User: The target is the MRH domain of human endoplasmic reticulum lectin 1: SYCFRGGVGWWKYEFCYGKHVHQYHEDKDSGKTSVVVGTWNQEEHIEWAKKNTARAYHLQDDGTQTVRMVSHFYGNGDICDITDKPRQVTVKLKCKESDSPHAVTVYMLEPHSCQYILGVESPVICKI

The starting nanobody is: EVQLLESGGGEVQPGGSLRLSCAASGFTFSESILSWYRQAPGKQREWVSVITYAGSTDYAESVKGRFTISRDNAKNTLYLQMSSLRAEDTAVYYCAKKDDTPRGLIYYWGQGTLVTVKP

A model of the two together, with the target as the first chain:
């Protein structure tokens, strides 16, 4: 299975396709702190996709449509102290061609408390 | 120490265009992930767009195809080019920088710049 790791701040992020989104911090003295931001459940994603746009398309030179971005919903994360609800994340998977086949860009936003957007961009995504 | 100053707002007719700017200081601009948010009267703040340090961009569904985020690292300035403006785009627009903390993500905001799309 494919896992992507990134982050430039205090929290680092791990996204494993079809499995989970975690945020974590490693400290030499206290060890690893980890939070489940979301867990894959196909039935939940399908229900989410009935109400949300999950694909973005781009036209190629021959007039065909190529999917450039897919959004997947990962719910049922750790309970959020602020909302008393499970964390959830919309994972935006972006296909981007690159000279480096292992290039990965990862960003995390939290527009509302414990409701996240995780962006993952890589040539690897183009094969999914 | 982090300072964000938005400008470029104003009144515009439907279908019109505006370019917003955000002058930034107090942090390493070229290594930051930067965003635009907006808040319409009586509504919660909503995310509009993000640009990463590598130049990748993303947009809220309501603005895709009409708004373009960009950055000029030499000038420490973030931009939002808005076109095909609609009445629902009326809002105060904020430039935002996030930092991670053990408690979660913290956002630094500018004072905002008002965009009014006249009916």
């Amino acid at each position: 299975s494919y896992c992507f790791r990134g982050g430039v701040g205090w929290w680092k992020y791990e996204f494993c396709y079809g499995k989970h989104v975690h945020q974590y911090h490693e400290d030499k003295d206290s060890g690893k702190t980890s939070v489940v931001v979301g867990t894959w459940n196909q039935e939940e994603h399908i229900e989410w996709a009935k109400k949300n746009t999950a694909r973005a398309y781009h036209l190629q030179d021959d007039g065909t449509q190529t999917v450039r971005m897919v959004s997947h919903f990962y719910g049922n994360g750790d309970i959020c102290d602020i909302t008393d609800k499970p964390r959830q994340v919309t994972v935006k998977l972006k296909c981007k061609e690159s000279d480096s086949p292992h290039a990965v860009t990862v960003y995390m936003l939290e527009p509302h408390s414990c409701q996240y957007i995780l962006g993952v961009e890589s040539p690897v995504i183009c094969k999914i | 120490e982090v300072q964000l100053l938005e400008s470029g707002g104003g009144e515009v007719q439907p279908g019109g265009s505006l370019r917003l700017s955000c002058a930034a200081s107090g942090f390493t601009f070229s290594e930051s992930i930067l965003s635009w948010y907006r808040q319409a009267p009586g509504k919660q703040r909503e995310w509009v767009s993000v640009i990463t340090y590598a130049g990748s961009t993303d947009y809220a569904e309501s603005v895709k195809g009409r708004f373009t985020i960009s950055r000029d690292n030499a000038k420490n300035t973030l931009y939002l080019q808005m076109s095909s403006l609609r009445a629902e785009d009326t809002a105060v627009y904020y430039c935002a920088k996030k930092d991670d903390t053990p408690r979660g993500l913290i956002y630094y905001w500018g004072q905002g710049t008002l965009v009014t799309v006249k009916p």

Where do they meet?

Expert: All structures and outcomes here are computed predictions, untested by experiment. CDR2 and the framework cover target strands carrying Lys92, Lys94, Tyr107 and Leu109, while CDR3 reaches the target's Val8 to Trp11 loop. Numbering is sequential along each chain, not an antibody scheme. Swaps are always in the binder, made on the best design so far, the template.

User: What about Thr57 to Ala with Asp100 to Asn?

Expert: Thr57 in CDR2 hydrogen-bonds through its backbone to target Lys94; Asp100 in CDR3 lies against target Gly9, Trp10 and Trp11. This variant outperforms the start in silico and becomes the template. Ala57 keeps its bond, and Asn100 adds hydrogen bonds to the target backbone at Val8 and Trp10, though binder Asp58 loses its salt bridge to target Lys94. An amide can donate hydrogen bonds, which probably suits this loop, but neither swap is isolated.

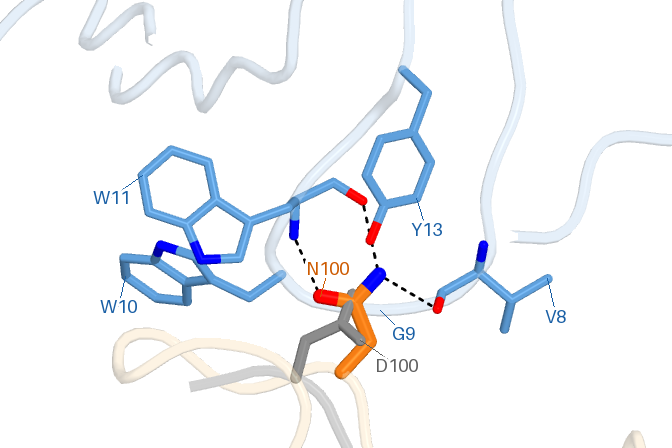
Asp100 to Asn, old side chain gray and new orange, with target Val8, Gly9, Trp10 and Trp11 in blue. Dashes in these pictures mark polar contacts in a single prediction; the text goes by what most predictions agree on, which may be fewer bonds.

User: Thr101 to Met and Tyr107 to Asn?

Expert: In CDR3, Thr101's backbone bonds to target Trp11, and binder Tyr107 rests on target Glu110, hydrogen-bonding its backbone. The pair underperforms in silico. Met101 retains its bond, but Asn107 only grazes Glu110, perhaps for lack of reach.

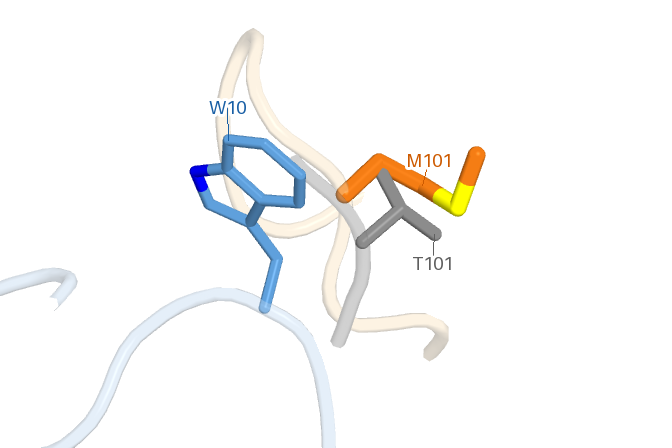
Thr101 to Met beside target Trp10.

User: Ile33 to Leu, Ala54 to Glu and Ala57 to Thr?

Expert: Ile33 in CDR1 brushes target Tyr107, Ala54 in CDR2 has no stable partner, and Ala57 bonds to target Lys94. In silico, this outperforms the template and replaces it. Leu33 settles against target Tyr107, Glu54 hydrogen-bonds target Thr105, and Thr57 keeps the backbone bond. Either new contact may help.

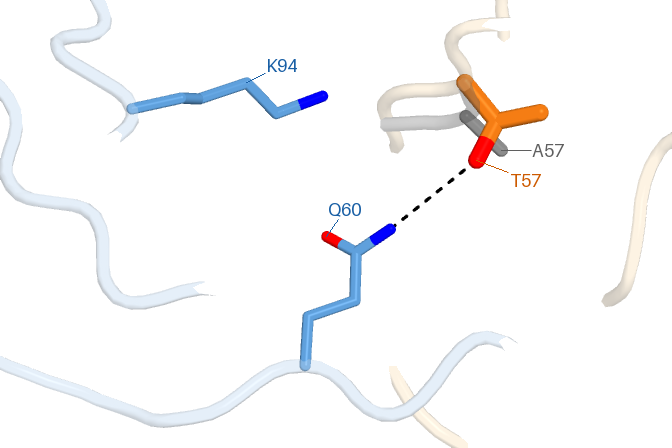
Ala57 to Thr near target Gln60 and Lys94.

User: Val50 to Leu, Thr57 to Trp and Tyr107 to Arg?

Expert: Val50 in CDR2 sits on target Tyr107 and Leu109; the others bond to target Lys94 and Glu110, respectively. The variant greatly underperforms in silico, with no reliable placement. Crowding at position 50 is one possibility.

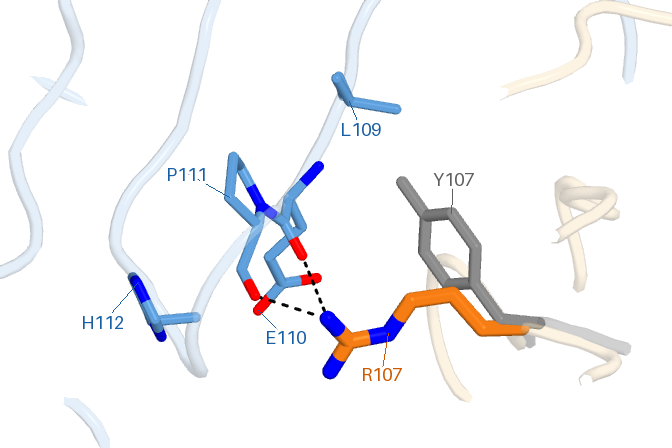
Binder Tyr107 to Arg with target Glu110, Pro111 and His112.

User: Val50 to Ile, Ser56 to Tyr and Asn100 to Met?

Expert: Val50 covers that hydrophobic patch, Ser56 in CDR2 hydrogen-bonds target Glu121, and Asn100 holds the target loop. Together the swaps underperform heavily in silico. The pose is uncertain, but methionine cannot reproduce the amide's hydrogen bonds, which may matter.

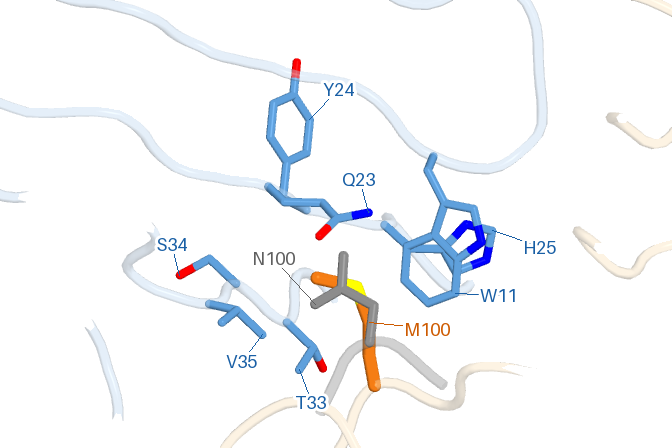
Asn100 to Met, template superposed, with target Trp11, Gln23 and His25.

User: Asn100 and Tyr107 both to Ile?

Expert: Both hydrogen-bond the target backbone, at the Trp11 loop and Glu110 respectively. This underperforms by a wide margin in silico. No dependable pose emerges, plausibly because isoleucine's side chain offers neither site a hydrogen bond.

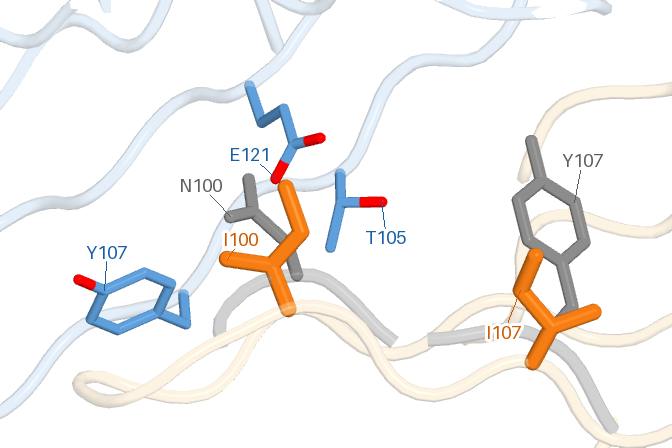
Binder Asn100 and Tyr107 to Ile, template superposed, with target Thr105, Tyr107 and Glu121.

User: Ser56 to Asn with Leu105 to Phe?

Expert: Ser56 bonds to target Glu121, and Leu105 in CDR3 lies on target Met108 and Leu109. The pair slightly outperforms in silico and is carried forward. Asn56 shifts to target Thr105, Phe105 additionally reaches target Tyr13, Glu110 and Tyr116, and binder Asp58 and Glu61 gain salt bridges to target Lys94 and Arg68. Lost contacts at binder Leu33 and Thr57 may offset some benefit.

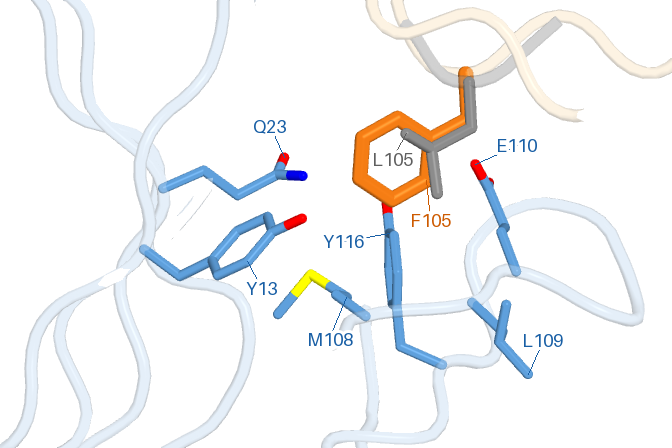
Leu105 to Phe among target Tyr13, Met108 and Tyr116.

User: Tyr53 to Lys, with Phe105 and Tyr107 both to Trp?

Expert: Tyr53 in CDR2 touches target Val8, while the other two rings meet the target around Glu110. In silico, the variant underperforms sharply. The larger rings may not fit, though the placement is too uncertain to tell.

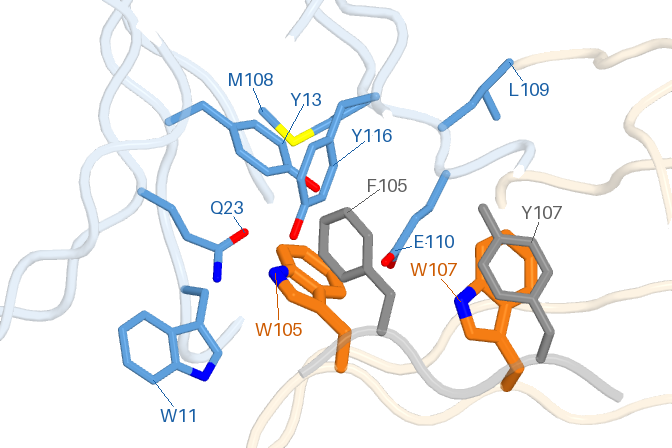
Binder Phe105 and Tyr107 to Trp near target Tyr13, Met108 and Glu110.

User: Tyr53 to Phe, with Asn56 and Asn100 both to Thr?

Expert: These touch target Val8, Thr105 and the Trp11 loop, respectively. The combination greatly underperforms in silico and has no trustworthy pose. Threonine is polar, but may be too short to replace Asn100's amide.

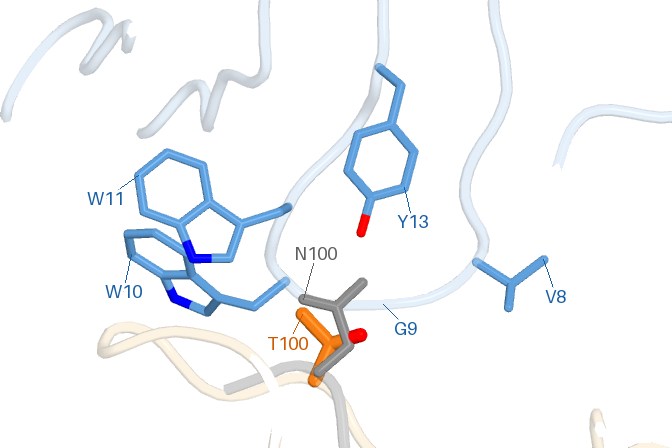
Asn100 to Thr with target Val8, Gly9, Trp10 and Trp11.

User: Tyr53 to Ser and Phe105 to Leu?

Expert: Tyr53 leans on target Val8, and Phe105 spans the patch around target Met108. The result is about level in silico, so the template stays. Ser53 loses steady contact, while Leu105 keeps target Met108, Leu109 and Glu110. Neither ring seems essential.

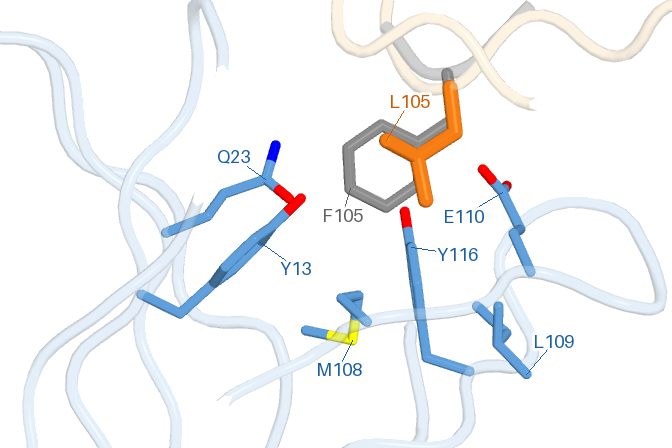
Phe105 to Leu beside target Met108, Leu109 and Glu110.

User: Those two swaps plus Asn56 to Ser?

Expert: The rings start as before, and Asn56 touches target Thr105. This roughly matches the template in silico and is not kept. Ser56 regains target Glu121, while binder Asp58 loses its bridge to target Lys94; such gains and losses may cancel.

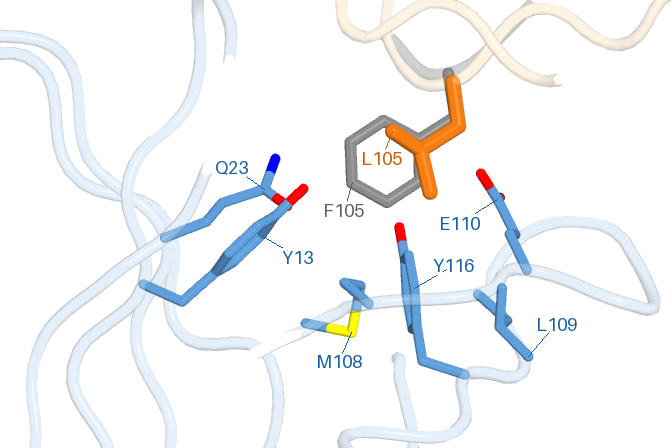
Phe105 to Leu with target Tyr13, Leu109 and Tyr116.

User: Tyr53 to Trp, Asp58 to Glu and Thr101 to Tyr?

Expert: Asp58 in CDR2 bridges target Lys92 and Lys94 and hydrogen-bonds target Tyr107; the others touch target Val8 and Trp11. The trio underperforms severely in silico, without a credible pose. Glutamate's extra length or either bulky ring could be responsible.

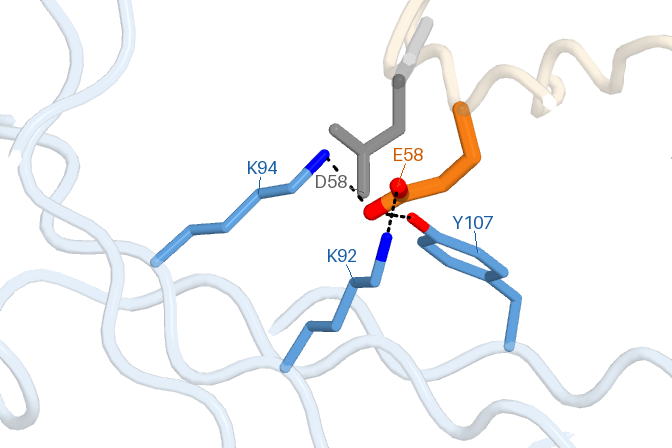
Asp58 to Glu with target Lys92, Lys94 and Tyr107.

User: Tyr53 to Met, Lys98 to Val and Thr101 to Trp?

Expert: Lys98 in CDR3 hydrogen-bonds the backbone of target Met108, while the others again meet target Val8 and Trp11. In silico, this underperforms heavily. Met53 and Trp101 preserve their contacts, Val98 only skims target Leu109, and salt bridges to target Lys94 and Arg68 disappear. The local contacts do not explain so large a drop.

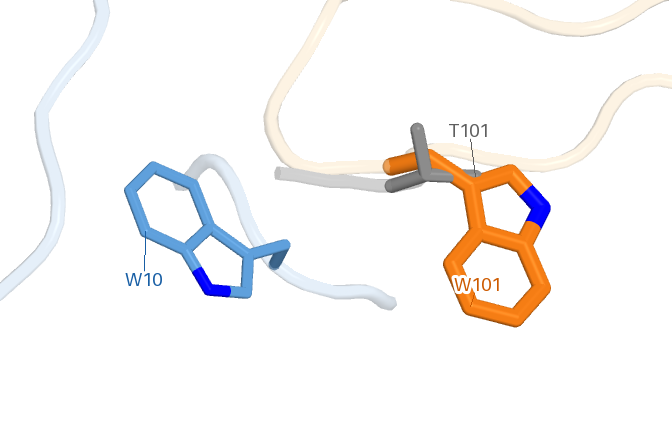
Thr101 to Trp beside target Trp10.

User: Phe105 to Leu, Ile106 to Arg and Tyr107 to Asp?

Expert: Both rings contact target Glu110; Ile106 between them has no regular partner. The variant greatly underperforms in silico. Leu105 keeps its contacts and Arg106 gains none, but Asp107 loses the hydrogen bond and may be repelled by Glu110.

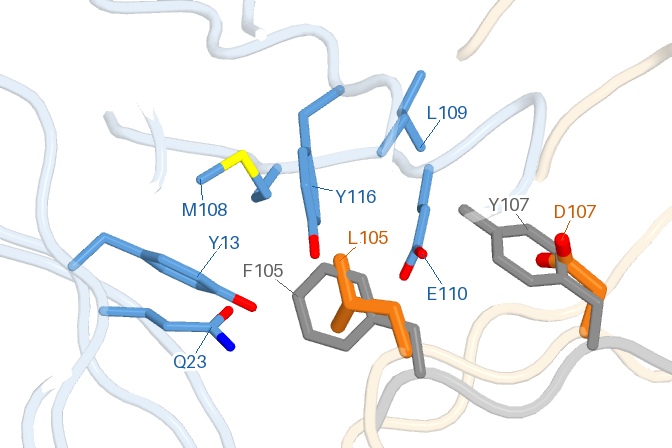
Binder Phe105 to Leu and Tyr107 to Asp near target Met108, Leu109 and Glu110.

User: Ser35 to Arg, Thr101 to Leu and Gly104 to Met?

Expert: Ser35 in CDR1 brushes target Leu109; in CDR3, Thr101 bonds to target Trp11 and Gly104 grazes it. This underperforms by far in silico. The placement is unreliable, possibly because positions 35 and 104 lack room for long side chains.

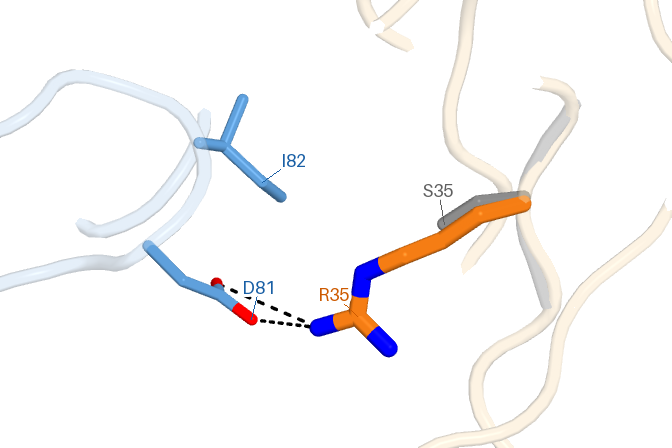
Ser35 to Arg, template superposed, with target Asp81 and Ile82.

User: Val50 to Phe, Thr52 to Met and Asp58 to Leu?

Expert: All three CDR2 residues meet target Tyr107, Thr52 only lightly, and Asp58 pairs with target Lys92 and Lys94. The swaps underperform sharply in silico, leaving the pose unresolved. Lost charge pairing and added bulk are both plausible causes.

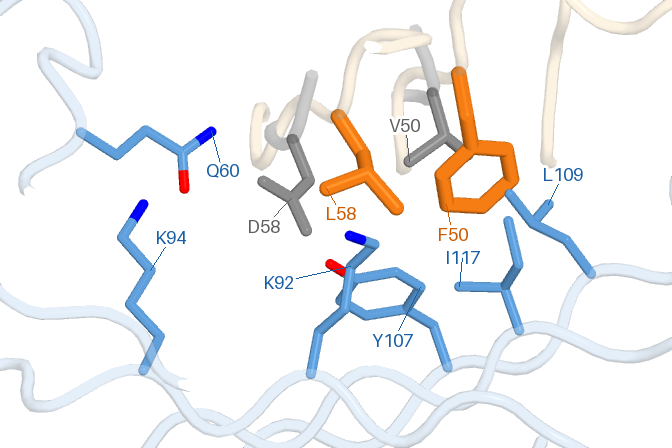
Asp58 to Leu and Val50 to Phe with target Lys92, Lys94, Tyr107 and Leu109.

User: Asn100 to Val with Phe105 to Leu?

Expert: Asn100 bonds along the target's Trp11 loop, and Phe105 covers the target's Met108 patch. In silico, the pair greatly underperforms, with no convincing placement. Since Leu105 is tolerated elsewhere, losing Asn100's hydrogen bonds is the likelier cause.

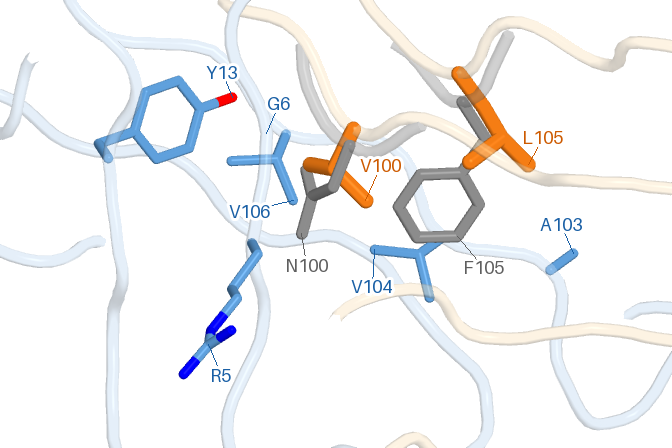
Asn100 to Val and Phe105 to Leu, template superposed, with target Arg5, Tyr13 and Val104.

User: Asn56 to Ser, Lys98 to Val and Phe105 to Leu?

Expert: Asn56 touches target Thr105, Lys98 bonds to target Met108, and Phe105 covers the surrounding patch. This slightly outperforms in silico and becomes the template. Ser56 recovers target Glu121, Val98 grazes target Leu109, and Leu105 lies along target Met108 to Glu110. Only Val98 separates it from the earlier Ser56, Leu105 template, suggesting a modest benefit that valine's sparse contacts leave unexplained.

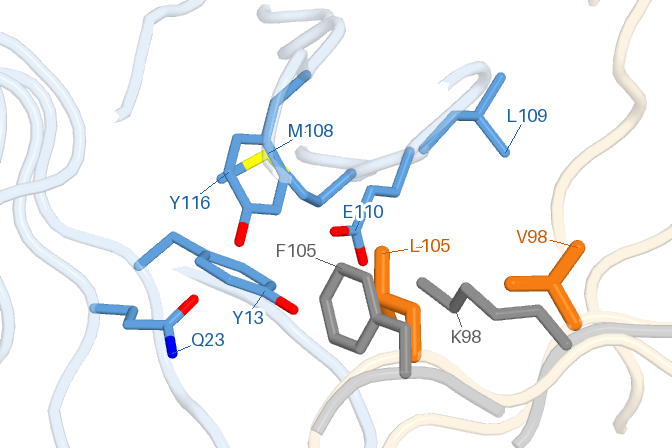
Phe105 to Leu and Lys98 to Val near target Met108, Leu109 and Glu110.

User: Which design is best overall?

Expert: That last variant, which far outperforms the start in silico. It carries Ile33 to Leu, Ala54 to Glu, Lys98 to Val and Asp100 to Asn: EVQLLESGGGEVQPGGSLRLSCAASGFTFSESLLSWYRQAPGKQREWVSVITYEGSTDYAESVKGRFTISRDNAKNTLYLQMSSLRAEDTAVYYCAKVDNTPRGLIYYWGQGTLVTVKP

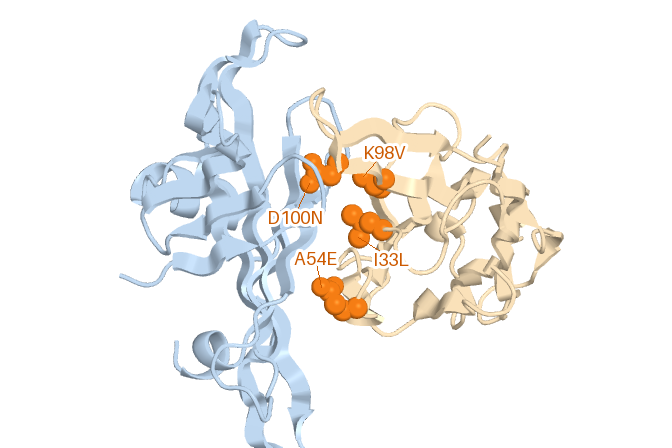
The final complex, target pale blue and binder pale orange, with side chains that differ from the start as orange spheres.

User: What does this target want from a binder?

Expert: The predictions favor an amide at binder position 100 for the target's Val8 to Trp11 backbone, Asp58 against target Lys92 and Lys94, and binder Tyr107 hydrogen-bonding the backbone of target Glu110. Binder Trp47, Val50 and Leu105 supply hydrophobic cover around target Leu109.

The binder tolerates Tyr or Ser at 53, Ser or Asn at 56, and Leu or Phe at 105. The predictions disfavor replacing its Asn100, Asp58 or Tyr107, or adding bulk at 35, 50, 101 or 104, though all these warnings come from combined swaps.